Target, the GrpE protein from Actinoalloteichus: MNCEKEPVNAVFEGTSAGFEPSNHVVGSHADPPAAETAAGAAMDAVLLEQALRERRELIRLCLYALDRARSAGVAERLEEGLASVGVAASRPDGQPFDPTHHEAGGVVTAPQPELAGTVAETEVVGFADRGTALRPPVVIVYSKAADR

Starting binder, a nanobody (VHH): QVQLVESGGGLVQAGGSLRLSCAVSGRTFSIKFTGWFRQAPGKEREFVAGISRRGKILYVADSAKGRFTISRDNAKNSVYLQMDSLKPEDTALYYCAAIDRRGYYDADNPSFYDYWGQGTQVTVSS

The predicted pose of the binder on its target:
């Protein structure tokens, strides 16, 4: 799950330092410093969850722009910026095709038998956010003619 | 839609050269792969060479290896097949074709190609 769902604790951090503690006040209580700290921590978690959600939305927009960039310089800058915040590209060109981490978008006969089963080219660059896959690379795979 | 127009075919002596061109127009951004096929009389259509959208040359058929070079000019939306050291067995109708389908495709299999040109005849005399 991308966000914390724990409820805010029932009491807020705040001083009861009114000029009268309101002894006409209810008998139930929580230690105000502890309650205020717990409420502050719950609110911080809500704000963090919102920030993380917004970050993911911005990453998605950057990937959209990267995929449609007509300039190699623009694409390179987007990829560098993504890397600087922990969003790393995956281009498995030349590596063995791995169906658990790669998506096969196409296949072509290997020009040499030893290339069969390897990635010929990455069509769509894959990305992971701090180790969590956002999308796999979409690749063209070399195969043998007999396998078709 | 996408339109493909081949040019550059003709009659040439064995050992000669020809350069085929495939002008691609329409929604060219959606094309994933462009290939050249050829079909000699009485033979099945065979894959000769192809080039991916990103420009990597992914395959040149064994019969054309070392003699044919595929290339692309993105500014002109054109794909070229340079054919050198031509032999009589290279005589065929040459087709340009493109893949635009979503999902998986097999670049060697003509049934996966969505768009085809009319073909250009290459005849190599002895």
């Amino acid at each position: 799950m991308n966000c914390e769902k724990e409820p805010v604790n029932a009491v807020f951090e705040g001083t009861s330092a009114g000029f009268e503690p309101s002894n006409h006040v209810v008998g139930s209580h929580a230690d105000p410093p502890a309650a205020e700290t717990a409420a502050g921590a719950a609110m911080d978690a809500v704000l963090l969850e919102q920030a993380l959600r917004e970050r993911r939305e911005l990453i998605r927009l950057c990937l959209y722009a990267l995929d449609r960039a007509r300039s190699a310089g623009v694409a390179e800058r987007l990829e560098e910026g993504l890397a600087s915040v922990g969003v790393a590209a995956s281009r498995p060109d030349g590596q063995p095709f791995d169906p658990t981490h790669h998506e096969a978008g196409g296949v072509v006969t290997a020009p040499q038998p030893e290339l069969a089963g390897t990635v010929a080219e990455t069509e769509v660059v894959g990305f992971a956010d701090r180790g969590t896959a956002l999308r796999p690379p979409v690749v063209i795979v070399y195969s043998k003619a007999a396998d078709r | 839609q996408v339109q493909l127009v081949e040019s550059g075919g003709g009659l040439v002596q064995a050992g000669g050269s020809l350069r085929l061109s495939c002008a691609v127009s329409g929604r060219t951004f959606s094309i994933k792969f462009t290939g050249w096929f050829r079909q000699a009389p009485g033979k099945e259509r065979e894959f000769v060479a192809g080039i991916s959208r990103r420009g990597k040359i992914l395959y040149v058929a064994d019969s054309a290896k070392g003699r044919f070079t595929i290339s692309r000019d993105n500014a002109k939306n054109s794909v070229y097949l340079q054919m050198d050291s031509l032999k009589p067995e290279d005589t065929a109708l040459y087709y340009c074709a493109a893949i635009d389908r979503r999902g998986y495709y097999d670049a060697d299999n003509p049934s996966f190609y969505d768009y085809w040109g009319q073909g250009t005849q290459v005849t190599v005399s002895s």

The site centred on two stretches of target strand and their neighbouring residues. The binder's CDR3 paired backbone to backbone with target Gly105 and Val107, while CDR2 hydrogen-bonded to target Ala120, Glu121 and Glu123. Residues are numbered sequentially along each chain, not by an antibody scheme. All structures and outcomes here were computed, not measured.

## Step 1: Y59N

The Y59N variant showed better predicted binding than the starting design and became the reference. In CDR2, the tyrosine had rested against target Thr109. Asparagine hydrogen-bonded to that residue's backbone and touched target Val108, suggesting that a short amide suited this strand better than a ring. Binder Lys32 also gained a salt bridge to target Glu123.

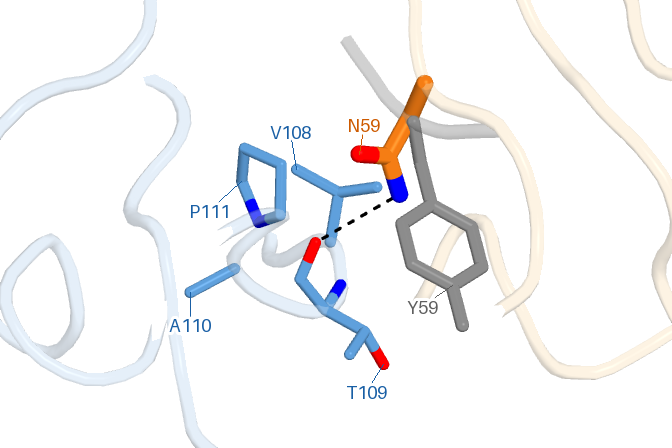
Y59N, with the old side chain in gray, the new one in orange and target Val108 through Pro111 in blue. Each close-up shows one of several predicted models, with close polar atoms joined by dashes; a bond that most other predictions lack is treated as absent in the text.

## Step 2: F29E and S52G

With F29E and S52G included, the binder was predicted to underperform the reference. Phe29 in CDR1 had leaned on target Arg70, but glutamate found no lasting partner despite its complementary charge. In CDR2, glycine gave up the serine's hydrogen bond to target Glu121. Either loss could have been responsible.

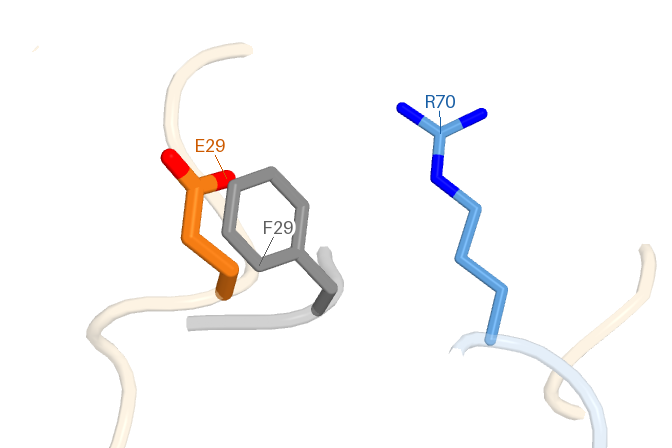
F29E beside target Arg70.

## Step 3: S52P and R54E

Taking on S52P and R54E brought a large loss of predicted binding. Both original CDR2 residues had hydrogen-bonded to target Glu121, and the variant could not be placed reliably. Proline lacks serine's hydroxyl, and glutamate may have been repelled by this acidic strand, but both explanations are inferences.

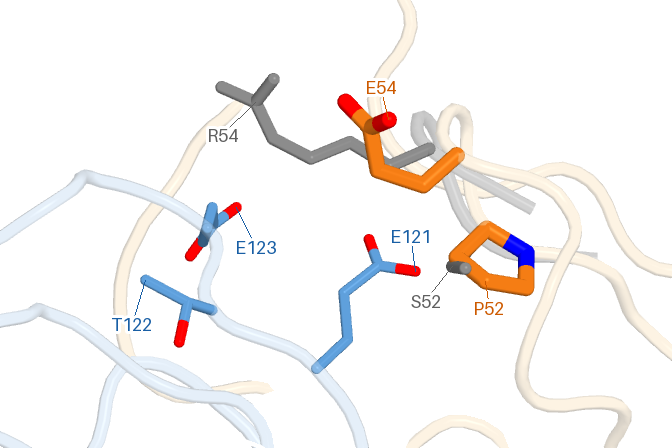
S52P and R54E laid onto the earlier pose, near target Glu121, Thr122 and Glu123.

## Step 4: Y104S and D108I

Modelled binding with Y104S and D108I was far weaker than for the reference. In CDR3, the tyrosine had covered target Gly106 and Val107, while the aspartate had bonded to target Thr109 and formed a salt bridge with Arg148. Removing both the ring and the polar anchor left no dependable pose.

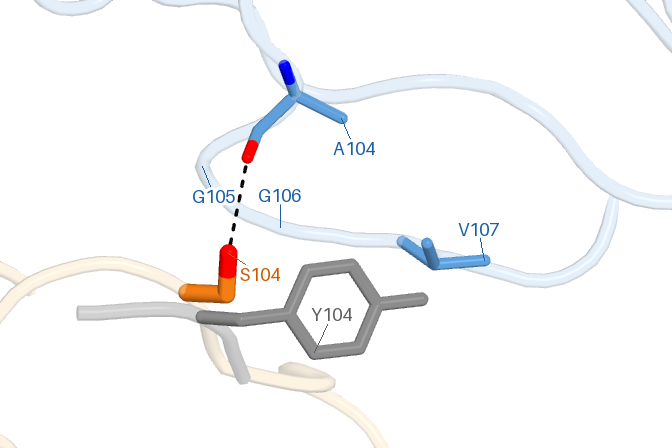
Y104S with target Ala104 through Val107.

## Step 5: Y105Q

The prediction was that Y105Q weakened binding greatly. Binder Tyr105 had paired its backbone with target Gly105 and Val107 and contacted Ile140. Glutamine only grazed target Val107, and the pairing passed to binder Gly103 and Tyr104. The tyrosine side chain therefore probably helped hold CDR3 in register, even though the pairing itself used backbone atoms.

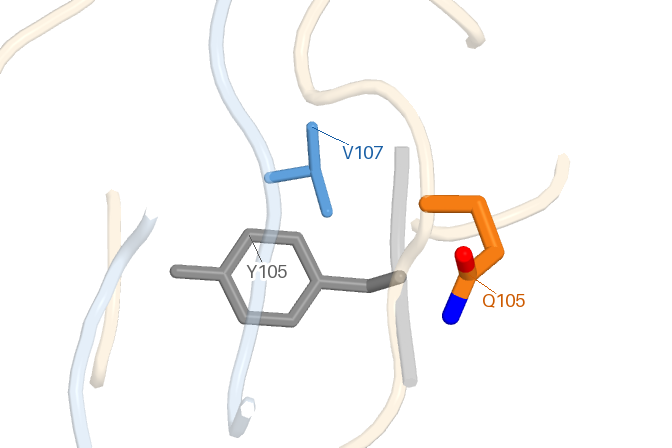
Y105Q near target Val107, with the old binder laid onto the new pose.

## Step 6: R54S and D108N

Against the reference, R54S with D108N was computed to bind better, and both changes were carried forward. Binder Ser54 offered a hydrogen bond to target Glu121 from a much shorter side chain. Binder Asn108 kept the bond to target Thr109 and settled against Val108 and Thr109, losing the salt bridge to Arg148. Two other salt bridges also disappeared, so close fit may have mattered more than charge pairing.

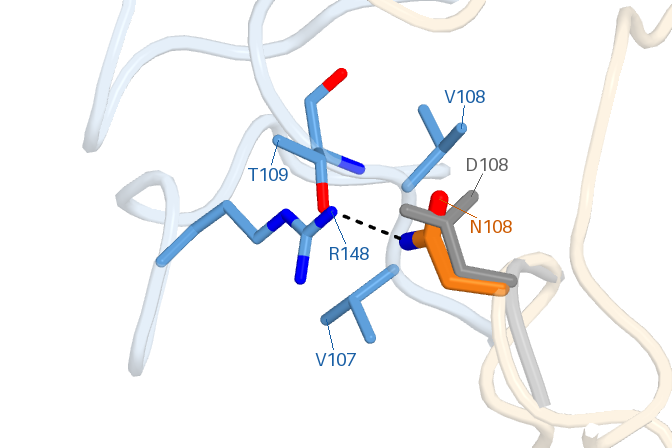
D108N with target Val107, Val108, Thr109 and Arg148.

## Step 7: L58I

The L58I variant showed poorer predicted binding. In CDR2, leucine had sat against target Val108, Ala120 and Ile140, with a backbone hydrogen bond to Tyr142. Isoleucine held none of these contacts, and binder Ile57 took over part of the patch. Branching closer to the backbone may have shifted the loop, which also lost the bond from Ser52 to target Glu121.

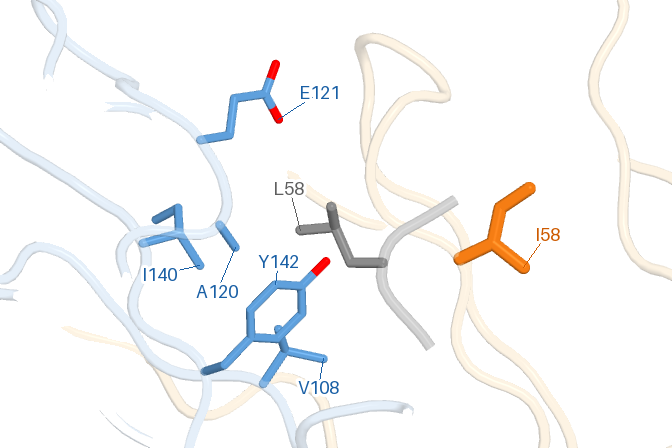
L58I among target Val108, Ala120, Glu121, Ile140 and Tyr142.

## Step 8: D106E and N108S

Carrying D106E and N108S, the binder was expected to fall far short of the reference. In CDR3, Asp106 had contacted target Val107, and Asn108 had engaged target Val108 and Thr109. The longer glutamate and shorter serine hardly met the strand, and the hydrogen bond to Thr109 was gone. Side-chain length seemed important at one or both positions.

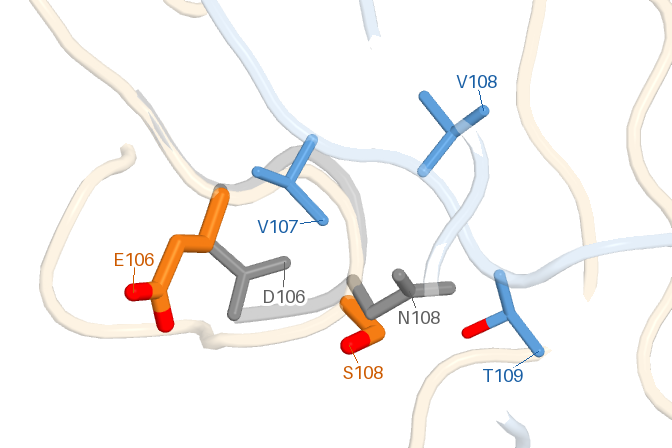
D106E and N108S along target Val107, Val108 and Thr109.

## Step 9: F33S

Introducing F33S resulted in a loss of predicted binding. This CDR1 phenylalanine had only brushed target Val108, and serine made no stable contact, so direct interactions explained little. The ring may have supported nearby loops, since binder Leu58 lost touch with target Ala120.

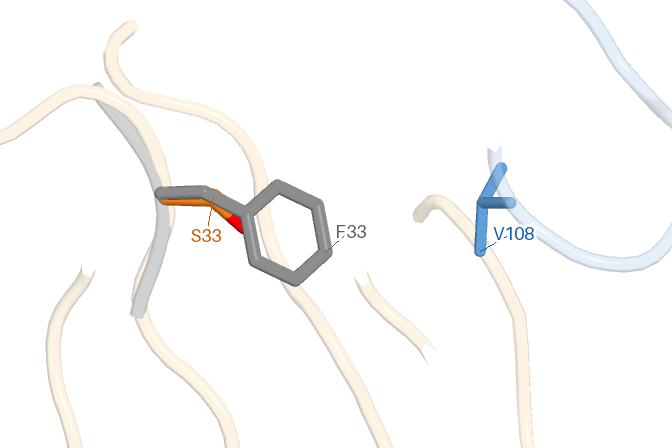
F33S near target Val108.

## Step 10: K56L and D106A

Computed binding strength with K56L and D106A was far below that of the reference. Lys56 in CDR2 had hydrogen-bonded to the backbone of target Ala120, which a leucine side chain cannot do. Alanine shortened the CDR3 side chain that had met target Val107. No trustworthy pose emerged, and the two effects could not be separated.

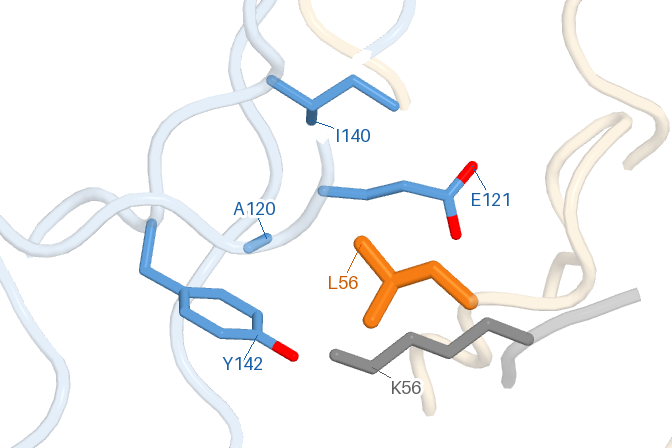
K56L laid onto the earlier pose, with target Ala120, Glu121, Ile140 and Tyr142.

## Step 11: S54G and Y104F

S54G and Y104F together were predicted to strengthen binding, and this variant became the reference. Binder Gly54 bonded to target Glu121 through its backbone, replacing the serine's bond. Binder Phe104 extended the ring's coverage from target Gly106 and Val107 to include Ala104 and Gly105, perhaps lying closer without the hydroxyl. Binder Lys56 also regained a salt bridge to target Asp93. Neither change was tested alone.

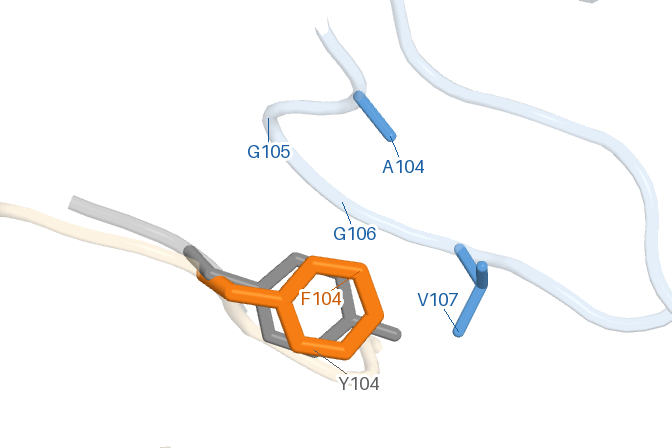
Y104F over target Ala104 through Val107.

## Step 12: F33Y and G54R

Compared with the reference, F33Y with G54R came out about equivalent in predicted binding and was not kept. Binder Tyr33 skimmed target Val108 as phenylalanine had. Binder Arg54 lay against target Glu121 without glycine's backbone bond. Contacts gained and lost elsewhere in CDR2 may have balanced out.

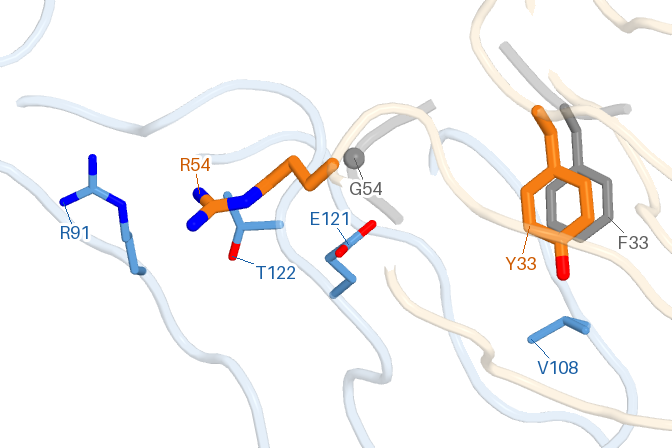
F33Y and G54R with target Arg91, Val108, Glu121 and Thr122.

## Step 13: F33Y and I57F

The variant with F33Y and I57F showed far poorer predicted binding. Binder Ile57 had nestled among target Val108, Ala120, Glu121 and Ile140, and the variant's placement was uncertain. Because F33Y had been tolerated in the previous pair, the likelier cause was a ring too bulky for position 57, though that change was not isolated.

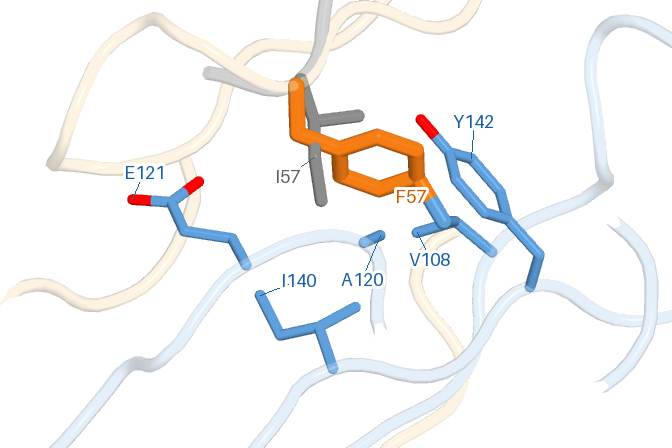
I57F among target Val108, Ala120, Glu121, Ile140 and Tyr142.

## Step 14: F104T and A107V

With F104T and A107V in place, the binder was predicted to trail the reference by a wide margin. Threonine exchanged the ring's broad coverage for a hydrogen bond to the backbone of target Ala104. Valine at binder position 107 kept alanine's contacts, but binder Tyr105 lost its pairing with target Gly105. The missing ring was a plausible cause, although valine's bulk may also have contributed.

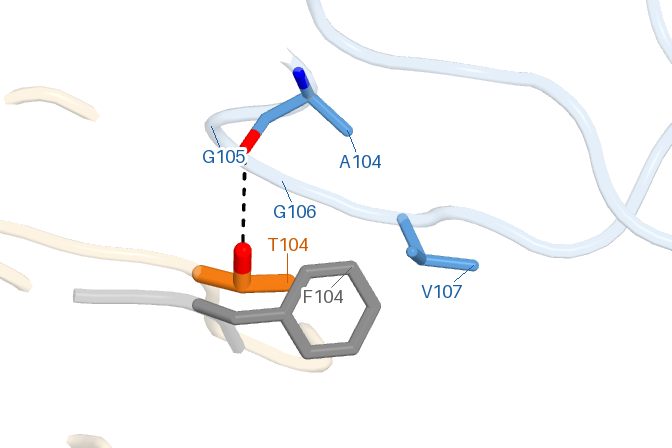
F104T beside target Ala104 through Val107.

## Step 15: N59S and F104L

Modelled binding with N59S and F104L seemed level with the reference, which was retained. Binder Leu104 still covered target Ala104 through Gly106, suggesting that a sizeable nonpolar group could stand in for the ring. Binder Ser59 lost the hydrogen bond to target Thr109, and the contacts did not explain why the pair carried no evident cost.

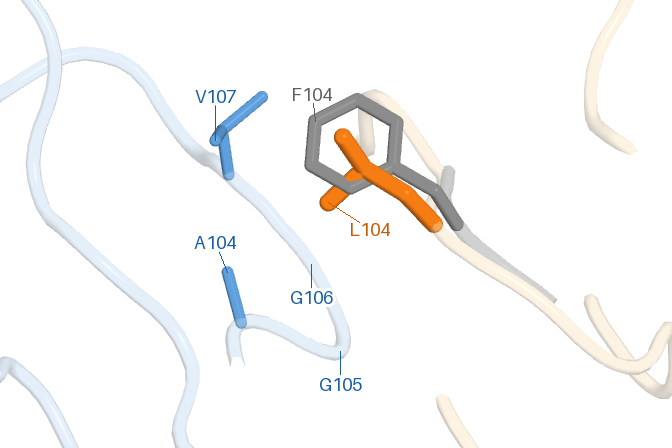
F104L with target Ala104 through Val107.

## Step 16: G55A

The prediction was that G55A left binding essentially unchanged, and it was not adopted. Both glycine and alanine at this CDR2 position made only marginal contact with target Glu121, so the added methyl probably had little to gain or disturb.

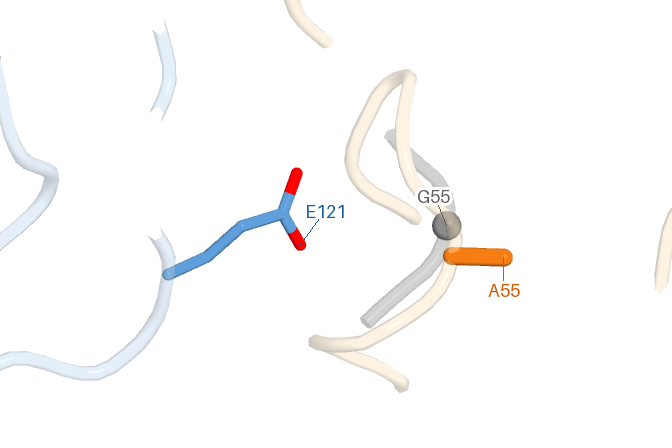
G55A next to target Glu121.

## The resulting design

The best design came from step 11. It carried Y59N, R54G, Y104F and D108N relative to the start and was predicted to bind far better, with a confidently modelled interface.

Final sequence: QVQLVESGGGLVQAGGSLRLSCAVSGRTFSIKFTGWFRQAPGKEREFVAGISRGGKILNVADSAKGRFTISRDNAKNSVYLQMDSLKPEDTALYYCAAIDRRGFYDANNPSFYDYWGQGTQVTVSS

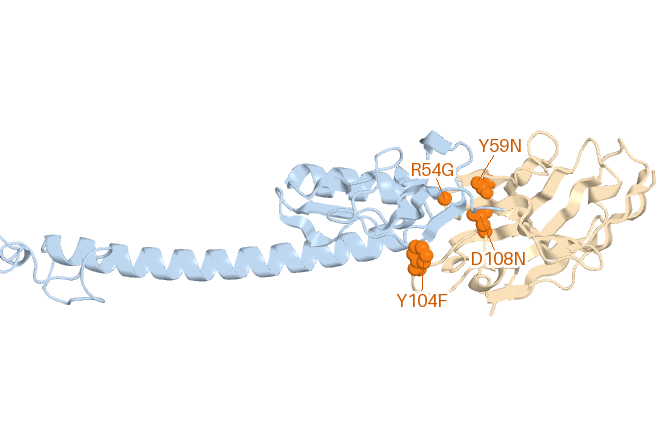
The whole complex, with the target pale blue, the binder pale orange and the side chains that differ from the start as orange spheres.

## What the target wants

The predictions favored a CDR3 whose Tyr105 and Ala107 paired with the backbone of target Gly105 and Val107. Around that core, they favored a large hydrophobic residue at binder position 104, such as phenylalanine or leucine, with Asp106 against target Val107 and Asn108 bonding to target Thr109.

In CDR2, the preferred arrangement placed Ile57 on the hydrophobic patch of target Val108, Ala120 and Ile140, with binder Leu58 retained beside it. Binder Ser52, Gly54 and Lys56 supplied hydrogen bonds to target Glu121, and a small polar residue suited position 59. In CDR1, position 33 did better with an aromatic ring than with serine.

The clearest changes to avoid were Y105Q, L58I and F33S, each predicted to weaken binding on its own. Paired changes argued less directly against small polar residues at binder position 104, a ring at 57, an acid at 54, and replacing Ser52, Lys56 or Asp106.